Side-chain substitutions in a minibinder against a Lamiales S-protein homolog

The surface covered by the binder was formed mostly by two loops of the target, an S-protein homolog from Lamiales. One loop displayed a tryptophan beside a lysine and an arginine, and the other carried an arginine, two consecutive phenylalanines and a glycine. The patch thus combined large aromatic rings with positive charges and accessible backbone.

Target sequence: MKILFLFFLLIPNHVLSFSYEKKKCRWTEKYEVHVVNSLPQNSAMLRLHCASGNDDLGYHDLSVNQDFQWSFCTRFFGTTLFFCHLWWGSKNKEFEVFNTDWQERCGNDICDWAAKSDGIYFNGEKLYDWQDN

Starting sequence of the 93-residue helical minibinder: DLLDELLALDEDDDSPAVQRKRLRLFKLIMGEYFTKFAKRNGAKDPEAAIEAALKKVDTPYFRKFKQKYLPGMPDDAQDGMIPRLKKMRADLQ

Folding the sequences together gives this model.
């Protein structure tokens, strides 16, 4: 307990948790999006670029079983919209990962996406095929 | 008064039930205040103006409303809303 308490005071875990609490959505809904690399072992890296009109989340490379996740507050009026573009080997796909118009499809305020060798899955259901580069 | 109901909620209560009520009251209040504003600015169909705002259509009425009551505020801002709601109530009665 002593060591764990001192570790909390000296390690940025408190900063990460504190930042997450400071971003609580008081006046709008909060959602979390997860994009996970569910490709076969030894696959090429999955590269993704996710953005909305207001936020560019940058480019990230995921190894198999790694995920990229973020949370946000929806807008007061109008639509909140995030896109991701995924690249894997000679394949790519760009699609909406969140849209206020269908936010109810994200069970318990979490939208789960998975990239698999045969396509893009949302909450365990395949929604999209890969496109060739 | 819907704003008094909203202000009566515990600000620090993050429970799902209270948060759903807070969001519901906030949407009703914003709809009421925007409707009154749109009417005073000559809208023939204030409910259509609300519908357009909900669909993210940047209409002249909604743009004027944001400029007056939400200046410098991002559309997803979480701070500073209570003083702005109070100003809206004072202006729009």
């Amino acid at each position: 307990m002593k060591i764990l308490f001192l570790f909390f005071l000296l390690i940025p875990n408190h900063v990460l948790s504190f930042s997450y609490e400071k971003k609580k959505c008081r006046w709008t809904e909060k959602y979390e999006v997860h994009v996970v690399n569910s490709l076969p072992q030894n696959s090429a890296m999955l590269r993704l670029h996710c953005a909305s009109g207001n936020d560019d989340l940058g480019y990230h490379d995921l190894s198999v079983n790694q995920d990229f996740q973020w949370s946000f507050c929806t807008r007061f009026f109008g639509t909140t919209l995030f896109f991701c573009h995924l690249w894997w080997g000679s394949k790519n796909k760009e699609f909406e990962v969140f849209n206020t118009d269908w936010q109810e499809r994200c069970g318990n305020d979490i939208c789960d996406w998975a990239a698999k060798s045969d396509g893009i899955y949302f909450n365990g259901e395949k929604l999209y095929d890969w496109q060739d580069n | 008064d819907l704003l008094d109901e909203l202000l009566a909620l515990d600000e620090d209560d993050d429970s799902p039930a209270v948060q759903r009520k807070r969001l519901r009251l906030f949407k009703l209040i914003m709809g009421e205040y925007f409707t009154k504003f749109a009417k005073r600015n000559g809208a023939k169909d204030p409910e259509a103006a609300i519908e357009a705002a909900l669909k993210k259509v940047d209409t002249p009425y909604f743009r004027k409303f944001k400029q007056k009551y939400l200046p410098g505020m991002p559309d997803d801002a979480q701070d500073g809303m209570i003083p702005r709601l109070k100003k809206m109530r004072a202006d729009l009665q």

All structures and effects on binding described here were computed, and none has been checked by experiment. Each mutant carried one substitution and was compared with the parent sequence, meaning the best design up to that point. Residues belong to the binder unless identified as the target's.

In the starting model, Leu6, Arg22, Leu23, Phe26, Met81 and Ile82 gathered around target Trp27. Phe26 and Met81 also met target Phe76, while Met30, Leu54 and Phe62 lay against target Phe77. A binder loop containing Asp75 and Gln78 made polar contacts with both target loops.

Arginine in place of Asp75 was predicted to be strongly deleterious. The aspartate had formed a salt bridge with target Arg75, and its backbone had hydrogen-bonded to that of target Phe76. The mutant could not be placed reliably on the target, so its contacts were unknown. A reasonable inference is that reversing the charge turned attraction into repulsion and unsettled the adjacent backbone pairing too. Asp75 was kept.

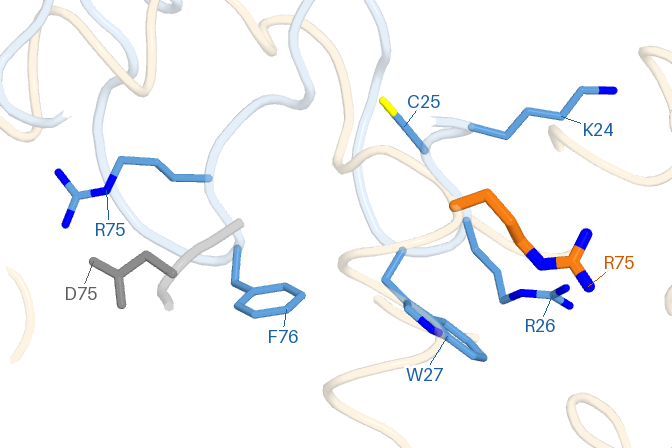
Arginine (orange) in place of Asp75 (gray), with the mutant laid onto the parent's pose and target residues, including Arg75 and Phe76, in blue. These views use one predicted model apiece and draw its polar contacts as dashes; the description keeps to bonds found in a majority of the models.

Arginine in place of Lys56, in the loop after helix 3, was predicted to be neutral. The lysine had rested against target Gly78. Arginine kept that contact and reached target Thr79, but it also brought its positive charge near target Arg75. The added packing and the repulsion may have offset each other, and the parent sequence stayed as it was.

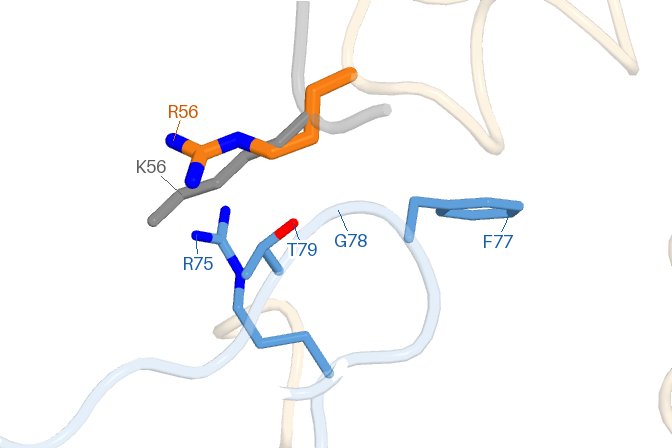
Arginine in place of Lys56, shown with target Arg75, Phe77, Gly78 and Thr79.

Glycine in place of Lys56 was predicted to boost binding. Lacking a side chain, the glycine only grazed target Phe77 and Gly78, but nearby Ala53 gained a contact with target Phe77. Glycine permits backbone angles that other residues disfavor, so it may have let the end of helix 3 settle against the target. It also removed a positive charge, shared by lysine and arginine, from the vicinity of target Arg75. This mutant became the parent sequence.

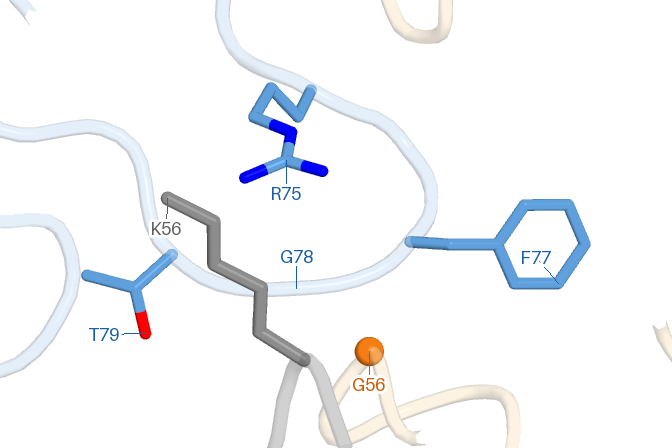
Glycine in place of Lys56, shown with target Arg75, Phe77, Gly78 and Thr79.

Tryptophan in place of Phe26, on helix 2, was predicted to diminish binding. The phenylalanine had lain against target Trp27, whereas the mutant gave no trustworthy bound arrangement to inspect. Although both side chains are aromatic, tryptophan's double ring is considerably larger and may not have fitted among the other residues surrounding target Trp27. The substitution was dropped.

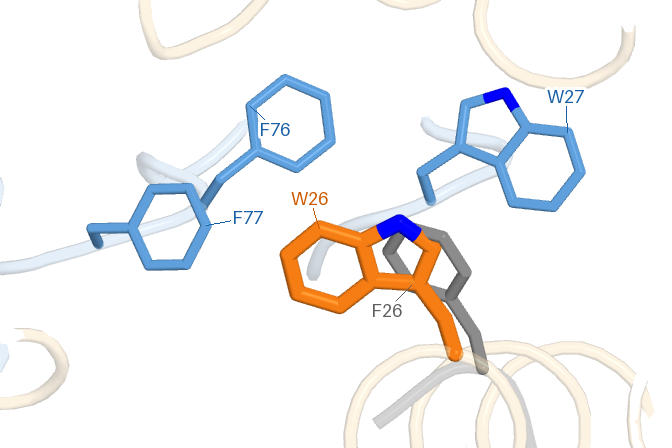
Tryptophan in place of Phe26, shown with target Trp27, Phe76 and Phe77.

With arginine in place of Leu23, also on helix 2, predicted binding was essentially unchanged. The leucine had touched target Trp27 and Thr28. Arginine preserved those contacts, extended to target Glu29 and hydrogen-bonded to the backbone of target Cys25 and Thr28. Elsewhere, Gln78 gained packing against target Trp27, but Gln19 lost its hydrogen bond to the backbone of target Arg26, and Asp76 approached the like charge of target Asp55. Gains and losses appeared to balance, and Leu23 stayed.

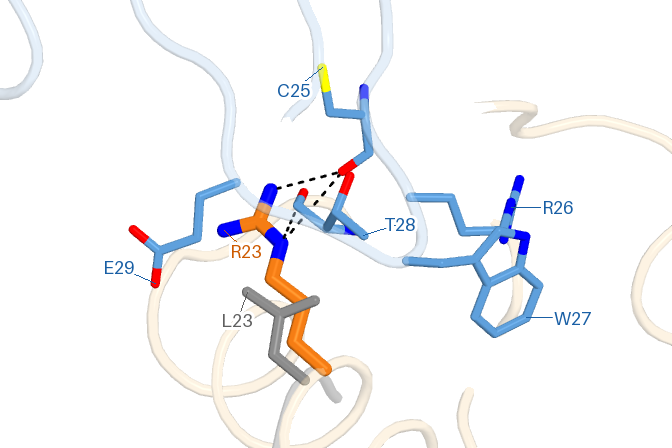
Arginine in place of Leu23, shown with the target segment from Cys25 to Glu29.

Leucine in place of Phe62, on helix 4, was predicted to be beneficial. Both side chains contacted target Phe77, and the visible difference lay among other residues. Phe65 and Lys66 now met that same ring, and Met30 reached target Phe76. The smaller leucine probably preserved a hydrophobic surface while leaving room for its neighbors to close in. Leu62 joined Gly56 in the parent sequence.

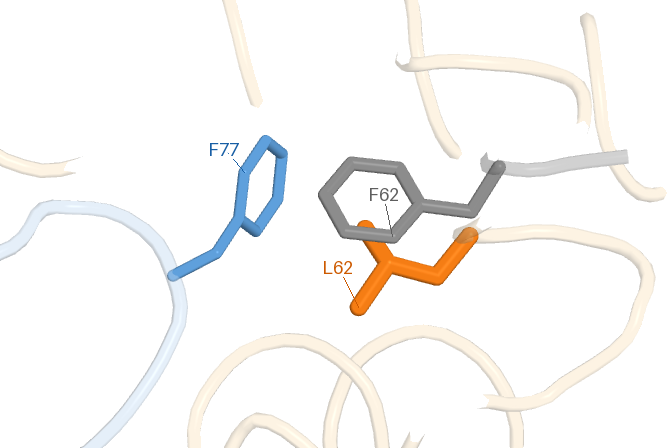
Leucine in place of Phe62, shown with target Phe77.

Isoleucine in place of Phe65, a turn further along helix 4, was predicted to be deleterious. The phenylalanine had leaned on target Phe77, but isoleucine made no consistent contact with the target. Met30 also lost target Phe76 and Phe77, and Ala53 lost target Phe77. New contacts from Phe34 to target Phe77 and from Met73 to target Phe76 apparently did not compensate. The shorter, branched side chain seemed unable to complete the pocket, and Phe65 was retained.

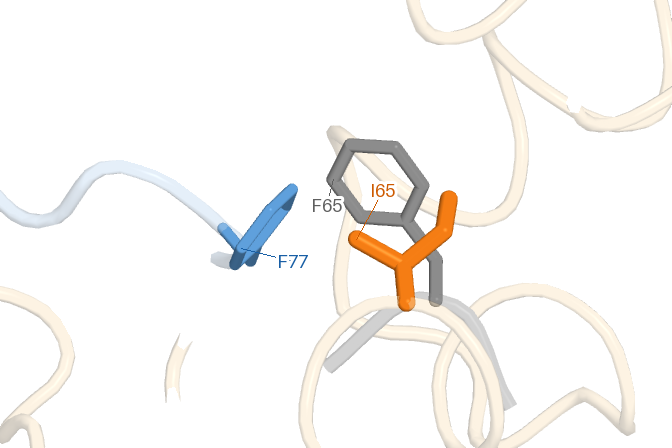
Isoleucine in place of Phe65, shown with target Phe77.

Tyrosine in place of Asp14, in the loop between helices 1 and 2, had a neutral predicted effect. The aspartate's salt bridge with target Lys24 gave way to packing against target Lys24 and Arg26. An aromatic ring can lie along the long side chains of basic residues, so one modest interaction may have replaced another. The parent sequence was unchanged.

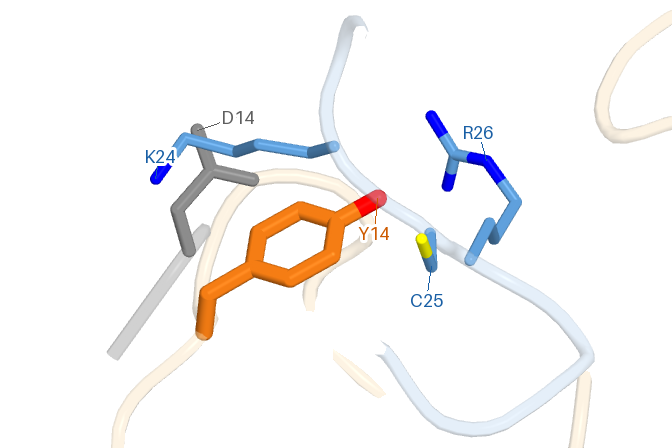
Tyrosine in place of Asp14, shown with target Lys24, Cys25 and Arg26.

Phenylalanine in place of Ile50, on helix 3, was predicted to boost binding. The isoleucine had made no lasting contact with the target. Phenylalanine reached target Phe76, and Lys27 on helix 2 came against that ring as well. The longer aromatic side chain plausibly filled a space that isoleucine had left open, covering more of a hydrophobic group on the target. Phe50 was carried forward with Gly56 and Leu62.

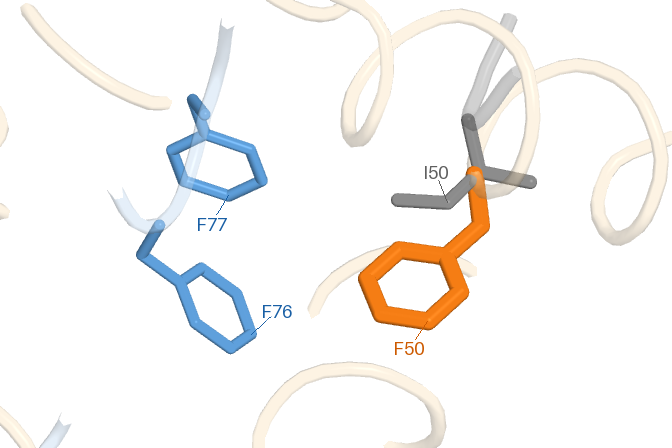
Phenylalanine in place of Ile50, shown with target Phe76 and Phe77.

Glutamate in place of Arg22, on helix 2, was predicted to be neutral. The arginine had packed against target Arg26 and Trp27 despite sharing the former's charge. Glutamate gave up that packing for a salt bridge with target Arg26, and Glu11 exchanged its backbone hydrogen bond to the same residue for a salt bridge. Meanwhile, Gln19 lost its hydrogen bonds to the backbone of target Cys25 and Arg26. Better charge matching seemed to be paid for in packing and hydrogen bonding, and Arg22 remained.

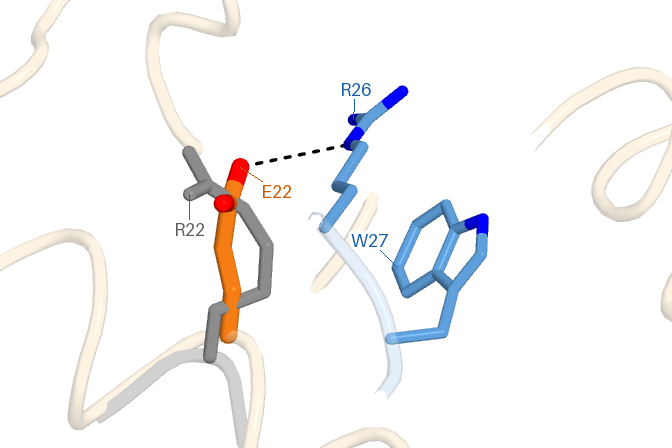
Glutamate in place of Arg22, shown with target Arg26 and Trp27.

Phenylalanine in place of Met30, further along helix 2, diminished predicted binding. Like the methionine, it touched target Phe76 and Phe77, but Lys27 lost contact with the first of these rings and Phe65 with the second. Methionine can bend to fit between neighbors, whereas a rigid ring may have pushed them aside. The parent sequence kept Met30.

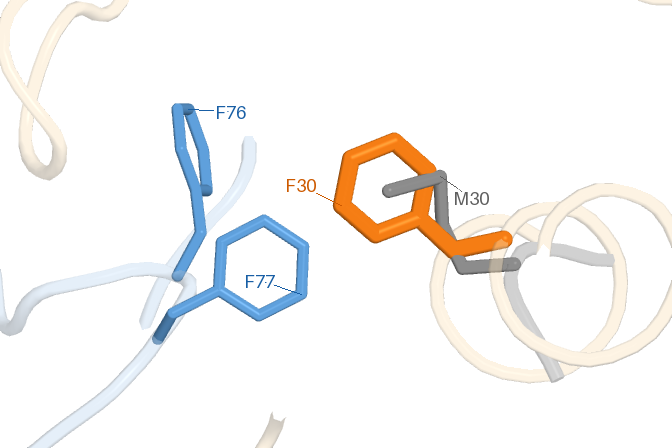
Phenylalanine in place of Met30, shown with target Phe76 and Phe77.

Glutamate in place of Gly72, in the loop after helix 4, made no appreciable difference to predicted binding. Neither residue engaged the target consistently, which may explain the tolerance. Gln78 lost a hydrogen bond to the backbone of target Trp27 without an evident overall cost. The substitution was not adopted.

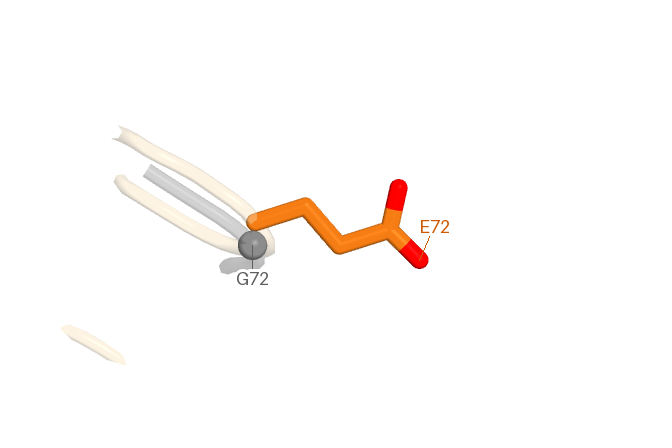
Glutamate in place of Gly72, with no target residue near enough to be drawn.

Valine in place of Met81, on helix 5, was predicted to be neutral. Both residues sat against target Trp27, and in the mutant Asp75 picked up a contact with target Phe77. A smaller hydrophobic side chain appeared sufficient on this side of the tryptophan, but it offered no clear advantage, so Met81 stayed.

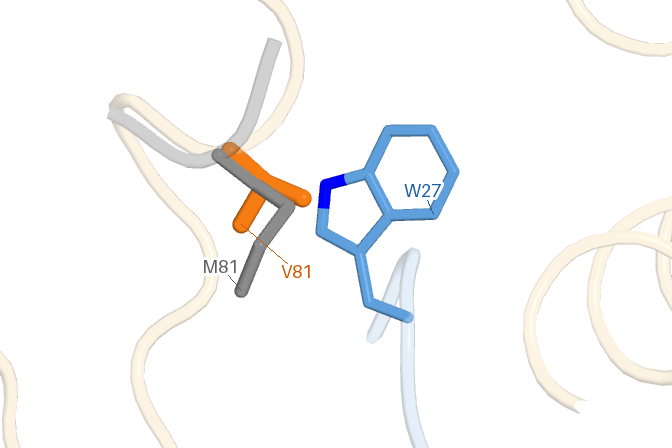
Valine in place of Met81, shown with target Trp27.

Isoleucine in place of Asp14 left predicted binding about where it was. In the model of the current parent sequence, the aspartate only brushed target Lys24 and Arg26. Isoleucine packed against target Lys24, and Asp12 formed salt bridges with both of those basic residues. Gln19 also gained packing against target Arg26, while the charge of Arg22 no longer lay close to it. These contacts looked favorable and did not explain the neutral outcome. Asp14 was kept.

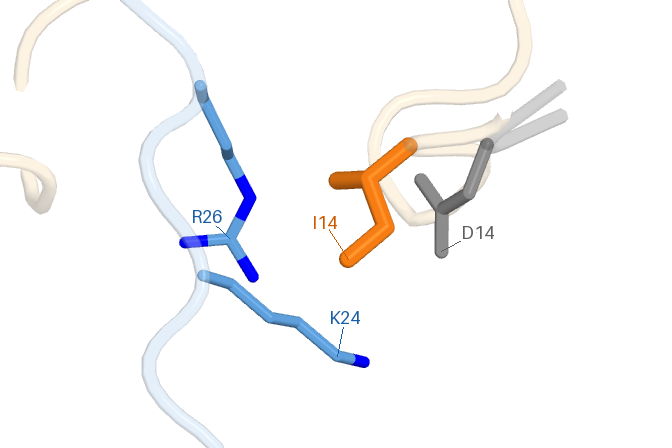
Isoleucine in place of Asp14, shown with target Lys24 and Arg26.

For glutamine in place of Lys55, at the end of helix 3, the prediction was neutral. The lysine had made only glancing contact with target Gly78 and Thr79, and glutamine did the same while also skimming target Asp101. Neither side chain seemed engaged enough for the loss of charge to matter, and the parent sequence stood.

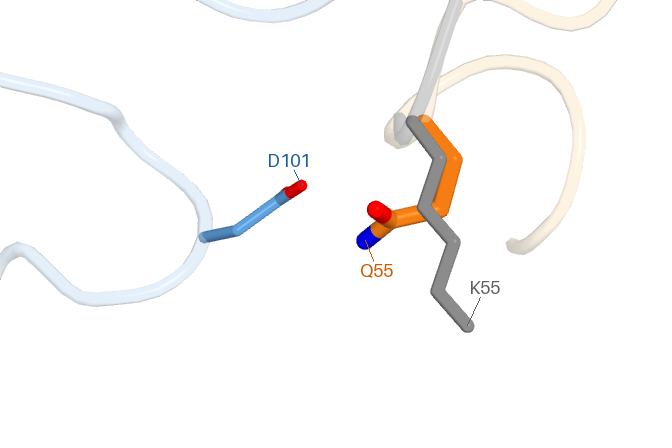
Glutamine in place of Lys55, shown with target Asp101.

Glutamate in place of Asp14 was predicted neither to boost nor to diminish binding. Longer by one methylene group, it packed against target Lys24 and formed a salt bridge where the aspartate had scarcely made contact. Exposed salt bridges often contribute little because water competes for both charges. Together with the tyrosine and isoleucine mutants, this suggested that little depended on position 14, and the substitution was not carried forward.

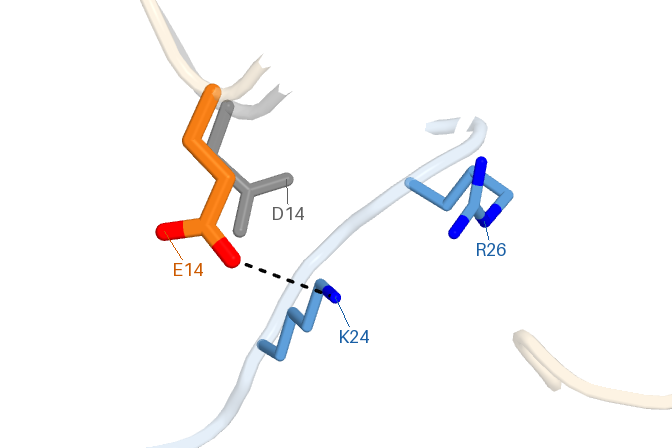
Glutamate in place of Asp14, shown with target Lys24 and Arg26.

The best design overall combined phenylalanine in place of Ile50, glycine in place of Lys56 and leucine in place of Phe62. It was predicted to bind far better than the starting sequence, and its interface was modeled with confidence.

Final sequence: DLLDELLALDEDDDSPAVQRKRLRLFKLIMGEYFTKFAKRNGAKDPEAAFEAALKGVDTPYLRKFKQKYLPGMPDDAQDGMIPRLKKMRADLQ

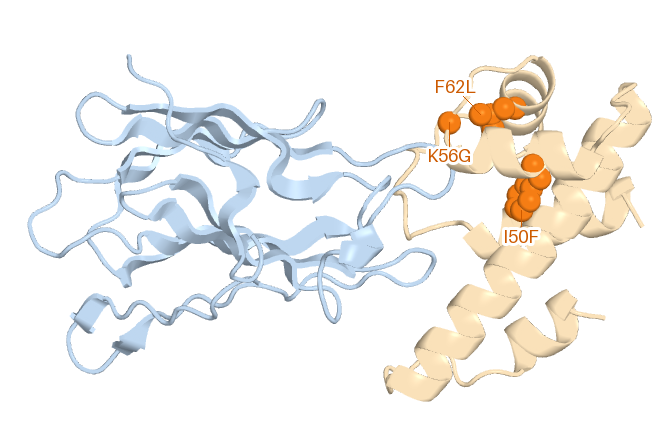
The whole final complex, with the target in pale blue, the binder in pale orange and the side chains that differ from the start as orange spheres.

Taken together, the predictions favored a binder that enclosed the target's Trp27, Phe76 and Phe77 in hydrophobic side chains of well-matched size. Every beneficial substitution lay near the two target phenylalanines. There the preferred residues were an aromatic ring at positions 50 and 65, the smaller leucine at 62, a flexible methionine at 30 and glycine in the loop at 56. Around target Trp27, phenylalanine was preferred to tryptophan at position 26, supported by Leu6, Leu23, Met81 and Ile82, although position 23 tolerated arginine and position 81 valine.

Among polar contacts, the predictions favored keeping aspartate at position 75, opposite target Arg75. Gln19, Leu54 and Gln78 supplied hydrogen bonds to the target backbone, though none was itself substituted. The changes to avoid were a positive charge at 75, bulkier rings at 26 or 30, and a short branched side chain at 65. Substitutions at 14, 22, 55 and 72 made little predicted difference even when they added salt bridges, so the models favored a close fit around the target's aromatic rings over extra charge pairs at the edge of the site.